User: The target is a stress responsive protein from Oceanospirillales.

Target sequence: MIRHVVLFKVRPEVAAADFNILMQEIADLESSVSGFISFEHGPNQTPETRDQGYNYGFVLTLASWVDLDAYQNNSRHQITGAKLIAACNSNYDGLLVFDMEV

Starting minibinder: RTFAEIVIAELENPTFESIMDILFILAGNKEYWNKKIFDYMKKNRDKLRKVLKDSPDALKEFDDVLEELSEFFKENPGGGGDAKPIV

Folding the sequences together gives this model.
């Protein structure tokens, strides 16, 4: 199984409700992406001071590396992905991606 | 298929929401500025504006983004890229 972890530096002017709509668009990909196991997301609630500006994140669990590739190439994902990137400080540089096999 | 082709496909069967999504993407990040997208929007300007006709704010945003693209590709005729937004 693959844990696809993405952390975001969401711009302060982006309303939480608007960002949650984008998260729901990712969640809805379960109907069109095989091996879509689970999706959890939320604001960074750490009491620690070492967040490096990442204020939001998700964990997407996929069955295989092939399923992750299909997710990334999905046309609906790419439209939503472009909106997520535009919602971040420094655009694509405002994202951190961490993929691990479990 | 490239991201430019995905965007053009979204605009071939446009809704108010799909046009506003594309405008948000383009206004937010110049890495997605692509000559094929600009040429499609320019050629289909009246079709796309018709979908937005009841929102003066949406019409203004559409015109502003199209003008910015026009100025960019006037200065950079072979410009743009193939950036792929994966998250």
């Amino acid at each position: 199984m693959i844990r696809h972890v993405v952390l975001f530096k969401v711009r302060p002017e982006v309303a939480a409700a608007d960002f949650n709509i984008l998260m729901q668009e990712i969640a809805d990909l379960e109907s069109s992406v095989s091996g879509f196991i689970s999706f959890e997301h939320g604001p960074n609630q750490t009491p620690e001071t070492r967040d490096q500006g990442y204020n939001y994140g998700f964990v997407l669990t996929l069955a295989s590396w092939v399923d992750l590739d299909a997710y990334q190439n999905n046309s609906r994902h790419q439209i939503t992905g472009a909106k997520l990137i535009a919602a971040c400080n420094s655009n694509y540089d405002g994202l951190l991606v961490f993929d691990m096999e479990v | 298929r490239t991201f430019a082709e995905i965007v053009i496909a979204e605009l071939e069967n446009p809704t108010f929401e799909s046009i506003m999504d594309i405008l948000f993407i383009l206004a937010g990040n110049k890495e997605y500025w692509n000559k094929k997208i600009f040429d499609y929007m320019k050629k289909n300007r009246d079709k796309l504006r018709k979908v937005l006709k009841d929102s003066p704010d949406a019409l203004k945003e559409f015109d502003d983004v199209l003008e910015e693209l026009s100025e960019f590709f006037k200065e950079n005729p072979g410009g743009g890229g193939d950036a792929k937004p994966i998250v």

Everything said here about structure and binding is computed, not measured.

Where does the candidate with F3Y and D21E stand against this parent?

Reply: Far behind in predicted binding. The binder's Phe3 packs against target Gln78, Ile79 and Ala82, a fit Tyr3 mostly loses. Glu21 keeps Asp21's salt bridge to target Lys83 and adds Arg76, but nears the target's like-charged Glu25. Either change could be responsible.

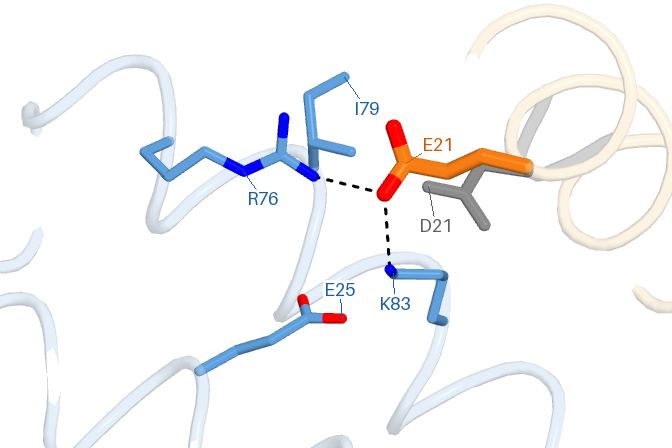
D21E, with the old side chain gray, the new one orange, and target Glu25, Arg76, Ile79 and Lys83 blue. In every panel, a dashed line is a polar contact in that particular model; the text follows the consensus of the predictions, so the two can differ.

User: Can I order F24N with N29H without losing binding?

Reply: Predicted binding holds about steady. Asn24 gives up Phe24's packing on target Lys83 and Ala86, and His29 only grazes target Asn91, where Asn29 rested. The contacts don't explain this tolerance.

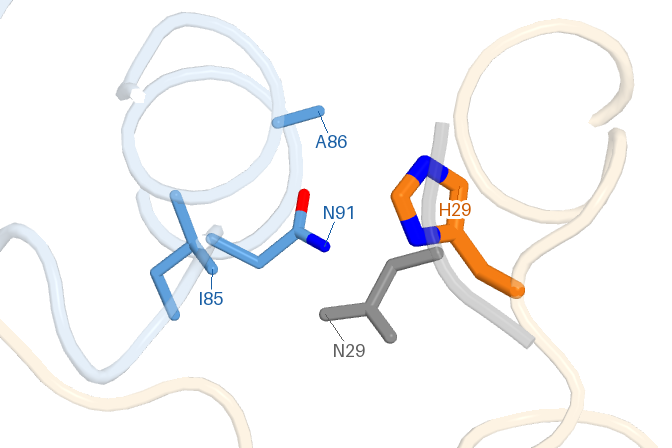
N29H beside target Ile85, Ala86 and Asn91.

User: Do G28N and I86Y impair binding?

Reply: No, predicted binding improves, making this candidate the parent. Asn28 keeps glycine's backbone hydrogen bond to target Asn91 and adds a side chain against Ala86. Tyr86 trades isoleucine's contact with target His77 for a hydrogen bond to Asn73. Either addition may help.

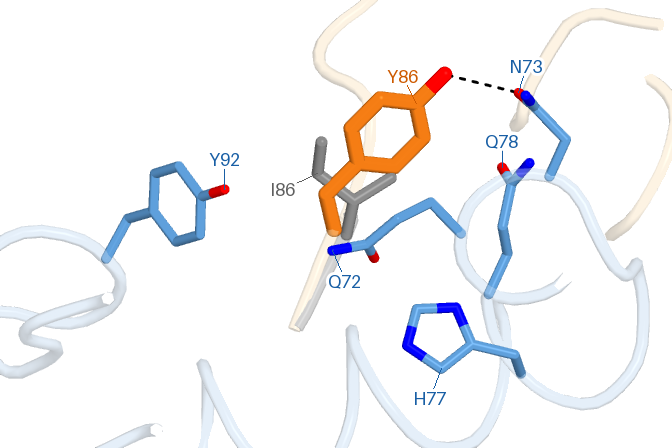
I86Y with target Gln72, Asn73, His77 and Tyr92.

User: Do N29A and W33Y sacrifice binding strength?

Reply: No, predicted strength improves, and both carry forward. Binder position 29 moves from target Asn91 to Ala86, while position 33 makes no lasting contact either way. The binder's Tyr32 now meets target Ala82 and Ile85, and its Glu31 hydrogen-bonds to target Tyr92's backbone, suggesting a better-seated loop.

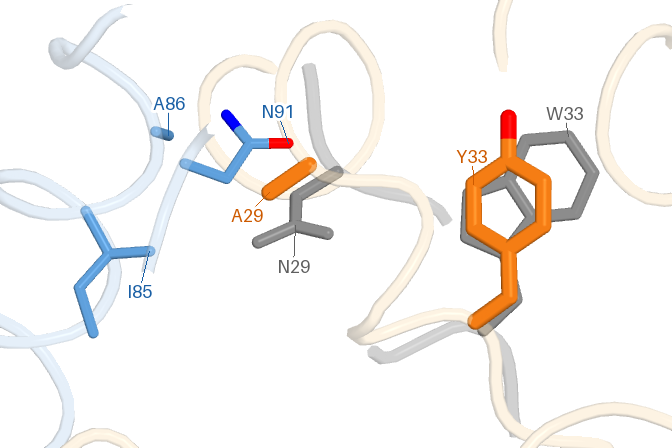
N29A and W33Y with target Ile85, Ala86 and Asn91.

User: Are Y86Q and V87Q bad news for binding?

Reply: Yes, predicted binding falls. The binder's terminal Val87 nestles among target Phe8, Phe58, Leu84, Ile85 and Leu95, its backbone bonding to His4, Tyr71, Gln72 and His77. Gln87 loses that seat, probably because its polar amide suits the hydrophobic pocket poorly. Gln86 also loses tyrosine's hydrogen bonds.

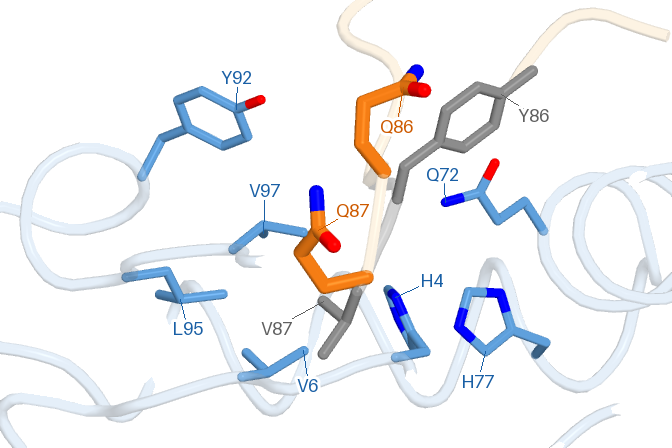
V87Q and Y86Q with target His4, Gln72, His77, Tyr92 and Leu95.

User: How does the candidate with E10V and E31Q compare with the parent?

Reply: Roughly level in the predictions, so the parent stays. Val10 keeps Glu10's contact with target Ile79 but not its salt bridge to Arg76. Gln31 drops the hydrogen bond to target Tyr92. Neither polar link looks essential here.

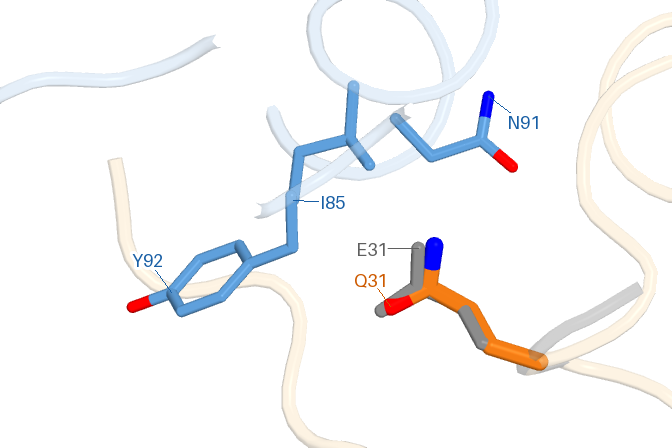
E31Q near target Ile85, Asn91 and Tyr92.

User: Can I order E31D with Y32W and keep binding?

Reply: No, expect a large drop. The shorter Asp31 no longer reaches target Tyr92, while Trp32 covers target Ala82 and Ile85 as tyrosine did. Gln31 lost the same bond harmlessly, so the contacts leave this unexplained, though tryptophan's bulk is a suspect.

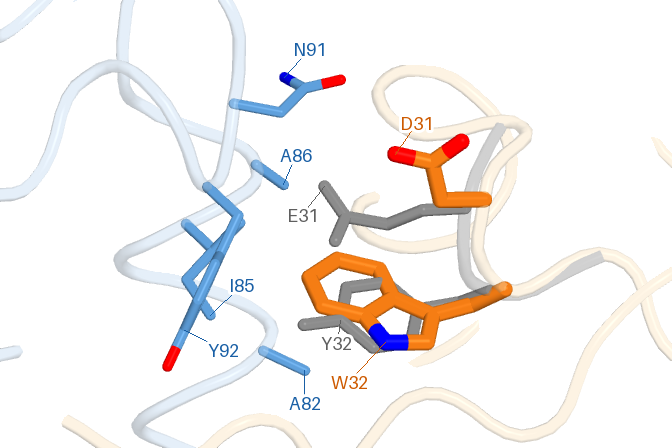
Y32W and E31D with target Ala82, Ile85 and Tyr92.

User: Do N28H and E31Y impair binding?

Reply: Yes, in the predictions. His28 retains Asn28's backbone bonds to target Arg11 and Asn91 but loses a further hydrogen bond to Arg11. Tyr31 leans on target Tyr92 instead of bonding to it. Larger rings may suit this stretch poorly.

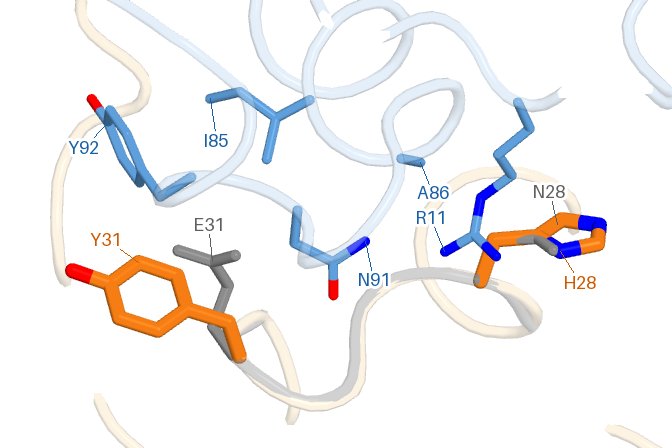
N28H and E31Y with target Arg11, Asn91 and Tyr92.

User: Do D21I and I25V sacrifice strength?

Reply: Yes, a great deal of predicted strength. Ile21 still touches target Lys83 but cannot pair with its charge. Val25 meets target Ala82 and Lys83 as isoleucine did, with less bulk. The lost salt bridge is a plausible cause, though not isolated.

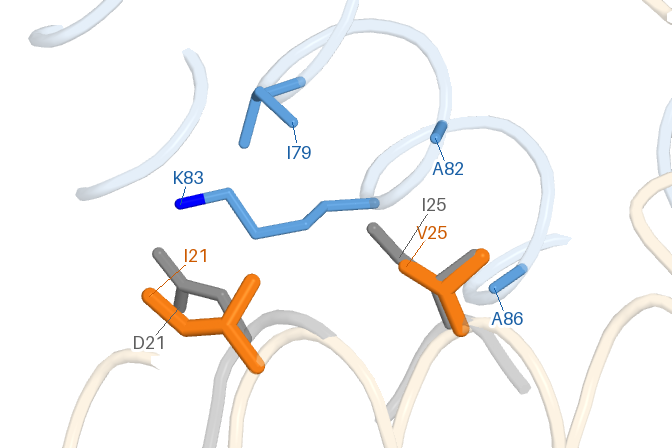
I25V and D21I with target Ile79, Ala82 and Lys83.

User: Are A29N and Y32L bad news?

Reply: Yes, modelled binding weakens, although Asn29 adds hydrogen bonds to target Ala82 and Asn91. Leu32 leaves target Ile85, which tyrosine covered, and touches Tyr92 instead. That aromatic cover may be worth more than the new bonds.

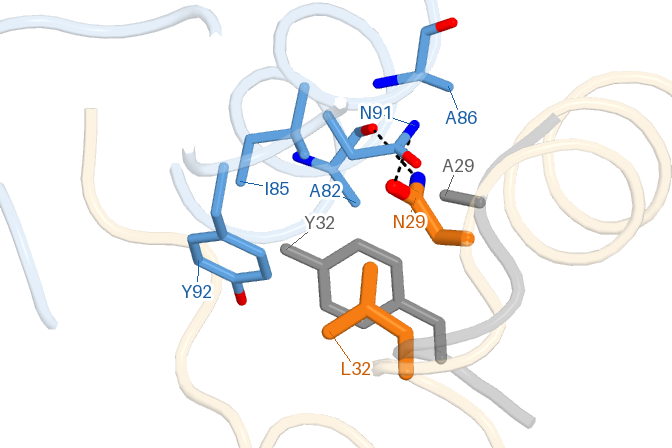
A29N and Y32L with target Ala82, Ile85, Asn91 and Tyr92.

User: Where do I6S and F24I leave the binder?

Reply: Far behind the parent, as predicted binding goes. Ser6 hydrogen-bonds to target Ser75 and Gln78 but loses isoleucine's packing on Ile79. Ile24 abandons Phe24's patch on target Lys83, Ala86 and Ala87. The polar gains apparently cannot replace the nonpolar contact.

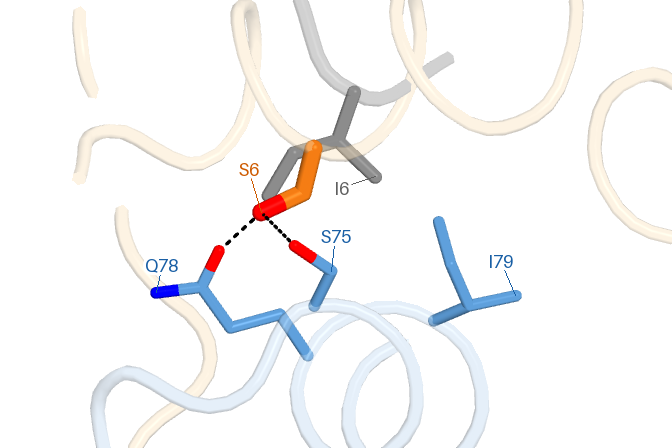
I6S with target Ser75, Gln78 and Ile79.

User: Can I order F3S with F24M without losing binding?

Reply: No, predicted binding drops sharply. Ser3 only brushes target Gln78, leaving Ile79 and Ala82, and Met24 reaches just target Lys83. Removing both rings probably leaves too little lying against the target's helix.

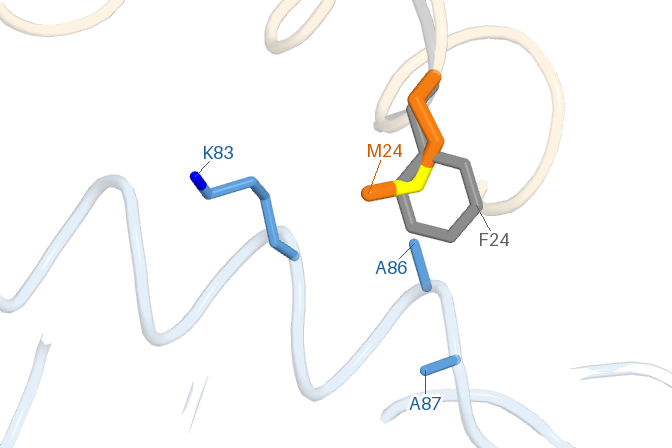
F24M with target Lys83, Ala86 and Ala87.

User: Do E31P and Y32F impair binding?

Reply: No, predicted binding improves, and this becomes the parent. Pro31 replaces the hydrogen bond to target Tyr92 with packing on Asn91 and Tyr92. Phe32 keeps target Ala82 and Ile85 and adds Tyr92, which the binder's Ala83 and Lys84 also engage. A stiffer, less polar loop may fit this surface better.

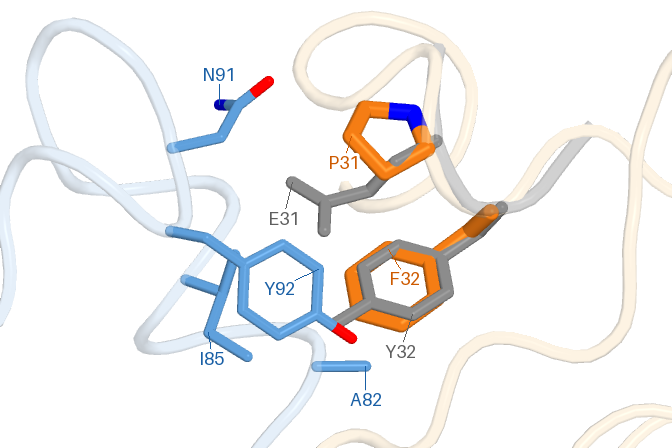
Y32F and E31P with target Ala82, Ile85, Asn91 and Tyr92.

User: Do F24Y and I25Y sacrifice strength?

Reply: Yes, the predicted loss is large. Both positions leave target Lys83: Tyr24 keeps only Ala86, and Tyr25 sits on Ala82 and Ile85. The binder shifts on the target, perhaps to accommodate the added bulk.

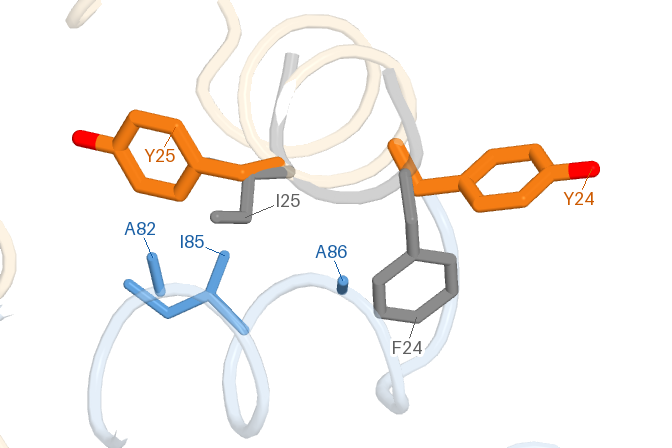
I25Y and F24Y with target Ala82, Ile85 and Ala86, the old binder laid onto the new pose.

User: Are E10N and I22D bad news?

Reply: Yes, predicted binding is far worse, and no reliable placement emerges, so the new contacts are unknown. In the parent, Glu10 pairs with target Arg76 and Ile22 skims target Ile79. Val10 was tolerated earlier, which casts some suspicion on the charge introduced into the binder's helix at position 22.

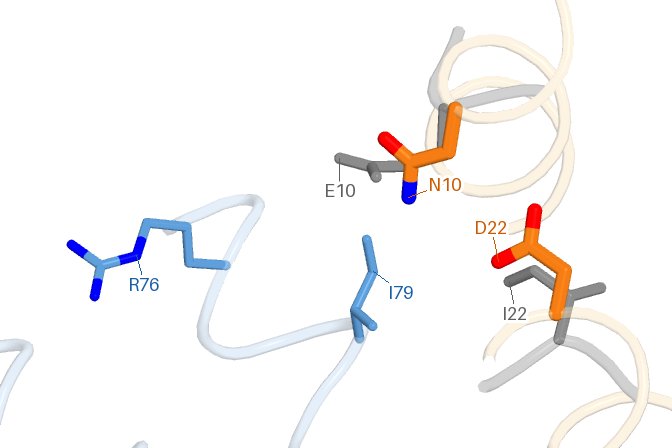
E10N and I22D with target Arg76 and Ile79.

User: How does the candidate with F3V and D21E stand?

Reply: Far behind the parent in the predictions. Val3 keeps only target Gln78 from Phe3's patch. Glu21 again bridges target Arg76 and Lys83 while approaching Glu25. Both Glu21 candidates also replace Phe3, so the effects cannot be separated.

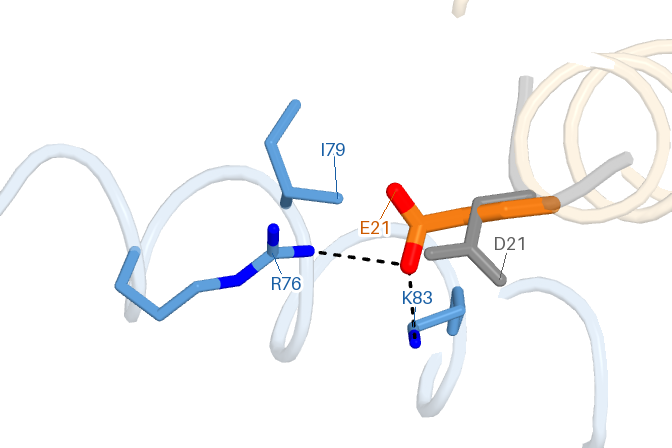
D21E with target Arg76, Ile79 and Lys83.

User: Can I order F24E with Y86M and keep binding?

Reply: No, binding is expected to drop. Glu24 hardly meets the patch Phe24 covered, despite target Lys83's opposite charge. Met86 still rests on target Gln72 but lacks tyrosine's hydrogen bond to Asn73. Either loss could matter.

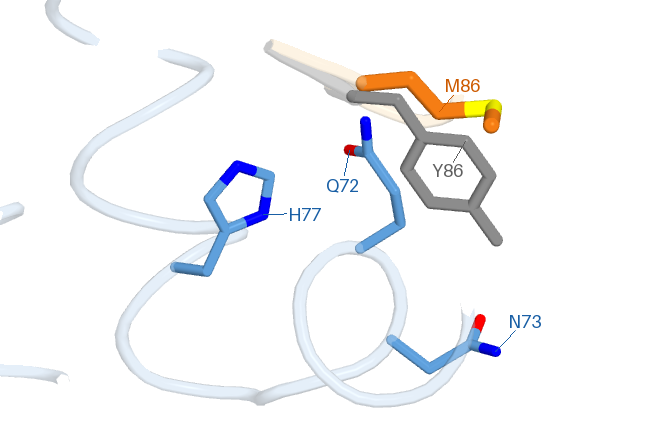
Y86M with target Gln72, Asn73 and His77.

User: Do A29H and Y86L impair binding?

Reply: Yes, severely in the predictions. His29 extends alanine's contact with target Ala86 to Ile85 and Asn91, but the binder's Pro31 comes away from target Asn91 and Tyr92, possibly through crowding. Leu86 also loses the bond to target Asn73.

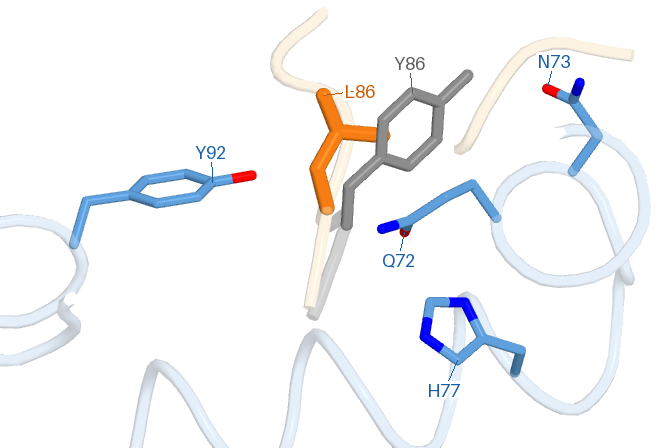
Y86L with target Gln72, Asn73, His77 and Tyr92.

User: Which design comes out best, and what does this target want?

Reply: The best carries G28N, N29A, E31P, Y32F, W33Y and I86Y. Its modelled interface is confident, and its predicted binding is far better than the start's.

Final sequence: RTFAEIVIAELENPTFESIMDILFILANAKPFYNKKIFDYMKKNRDKLRKVLKDSPDALKEFDDVLEELSEFFKENPGGGGDAKPYV

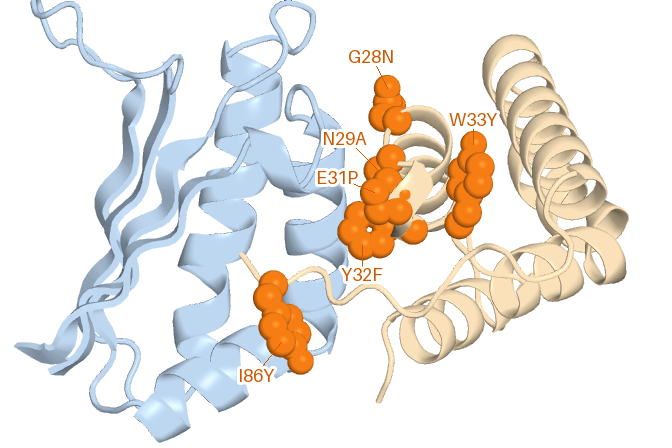
The whole final complex, with the target pale blue, the binder pale orange and side chains that differ from the start as orange spheres.

Changes came in pairs, so individual preferences are inferences. The predictions favor nonpolar side chains along the target helix from Ser75 to Ala87: the binder's Phe3, Ile6, Ile25 and Phe24, although one candidate tolerates Asn24. They also favor the binder's Asp21 opposite target Lys83.

Around target Ile85, Ala86, Asn91 and Tyr92, they favor binder Asn28, a small Ala29, a rigid Pro31 and an aromatic Phe32. At the binder's tail, they favor Tyr86 bonding to target Asn73 and Val87 filling the hydrophobic pocket.

They disfavor candidates with a polar side chain in that pocket, replacements for the binder's Phe3, extra bulk at binder positions 25 or 32, or hydrogen bonds gained at the expense of nonpolar packing.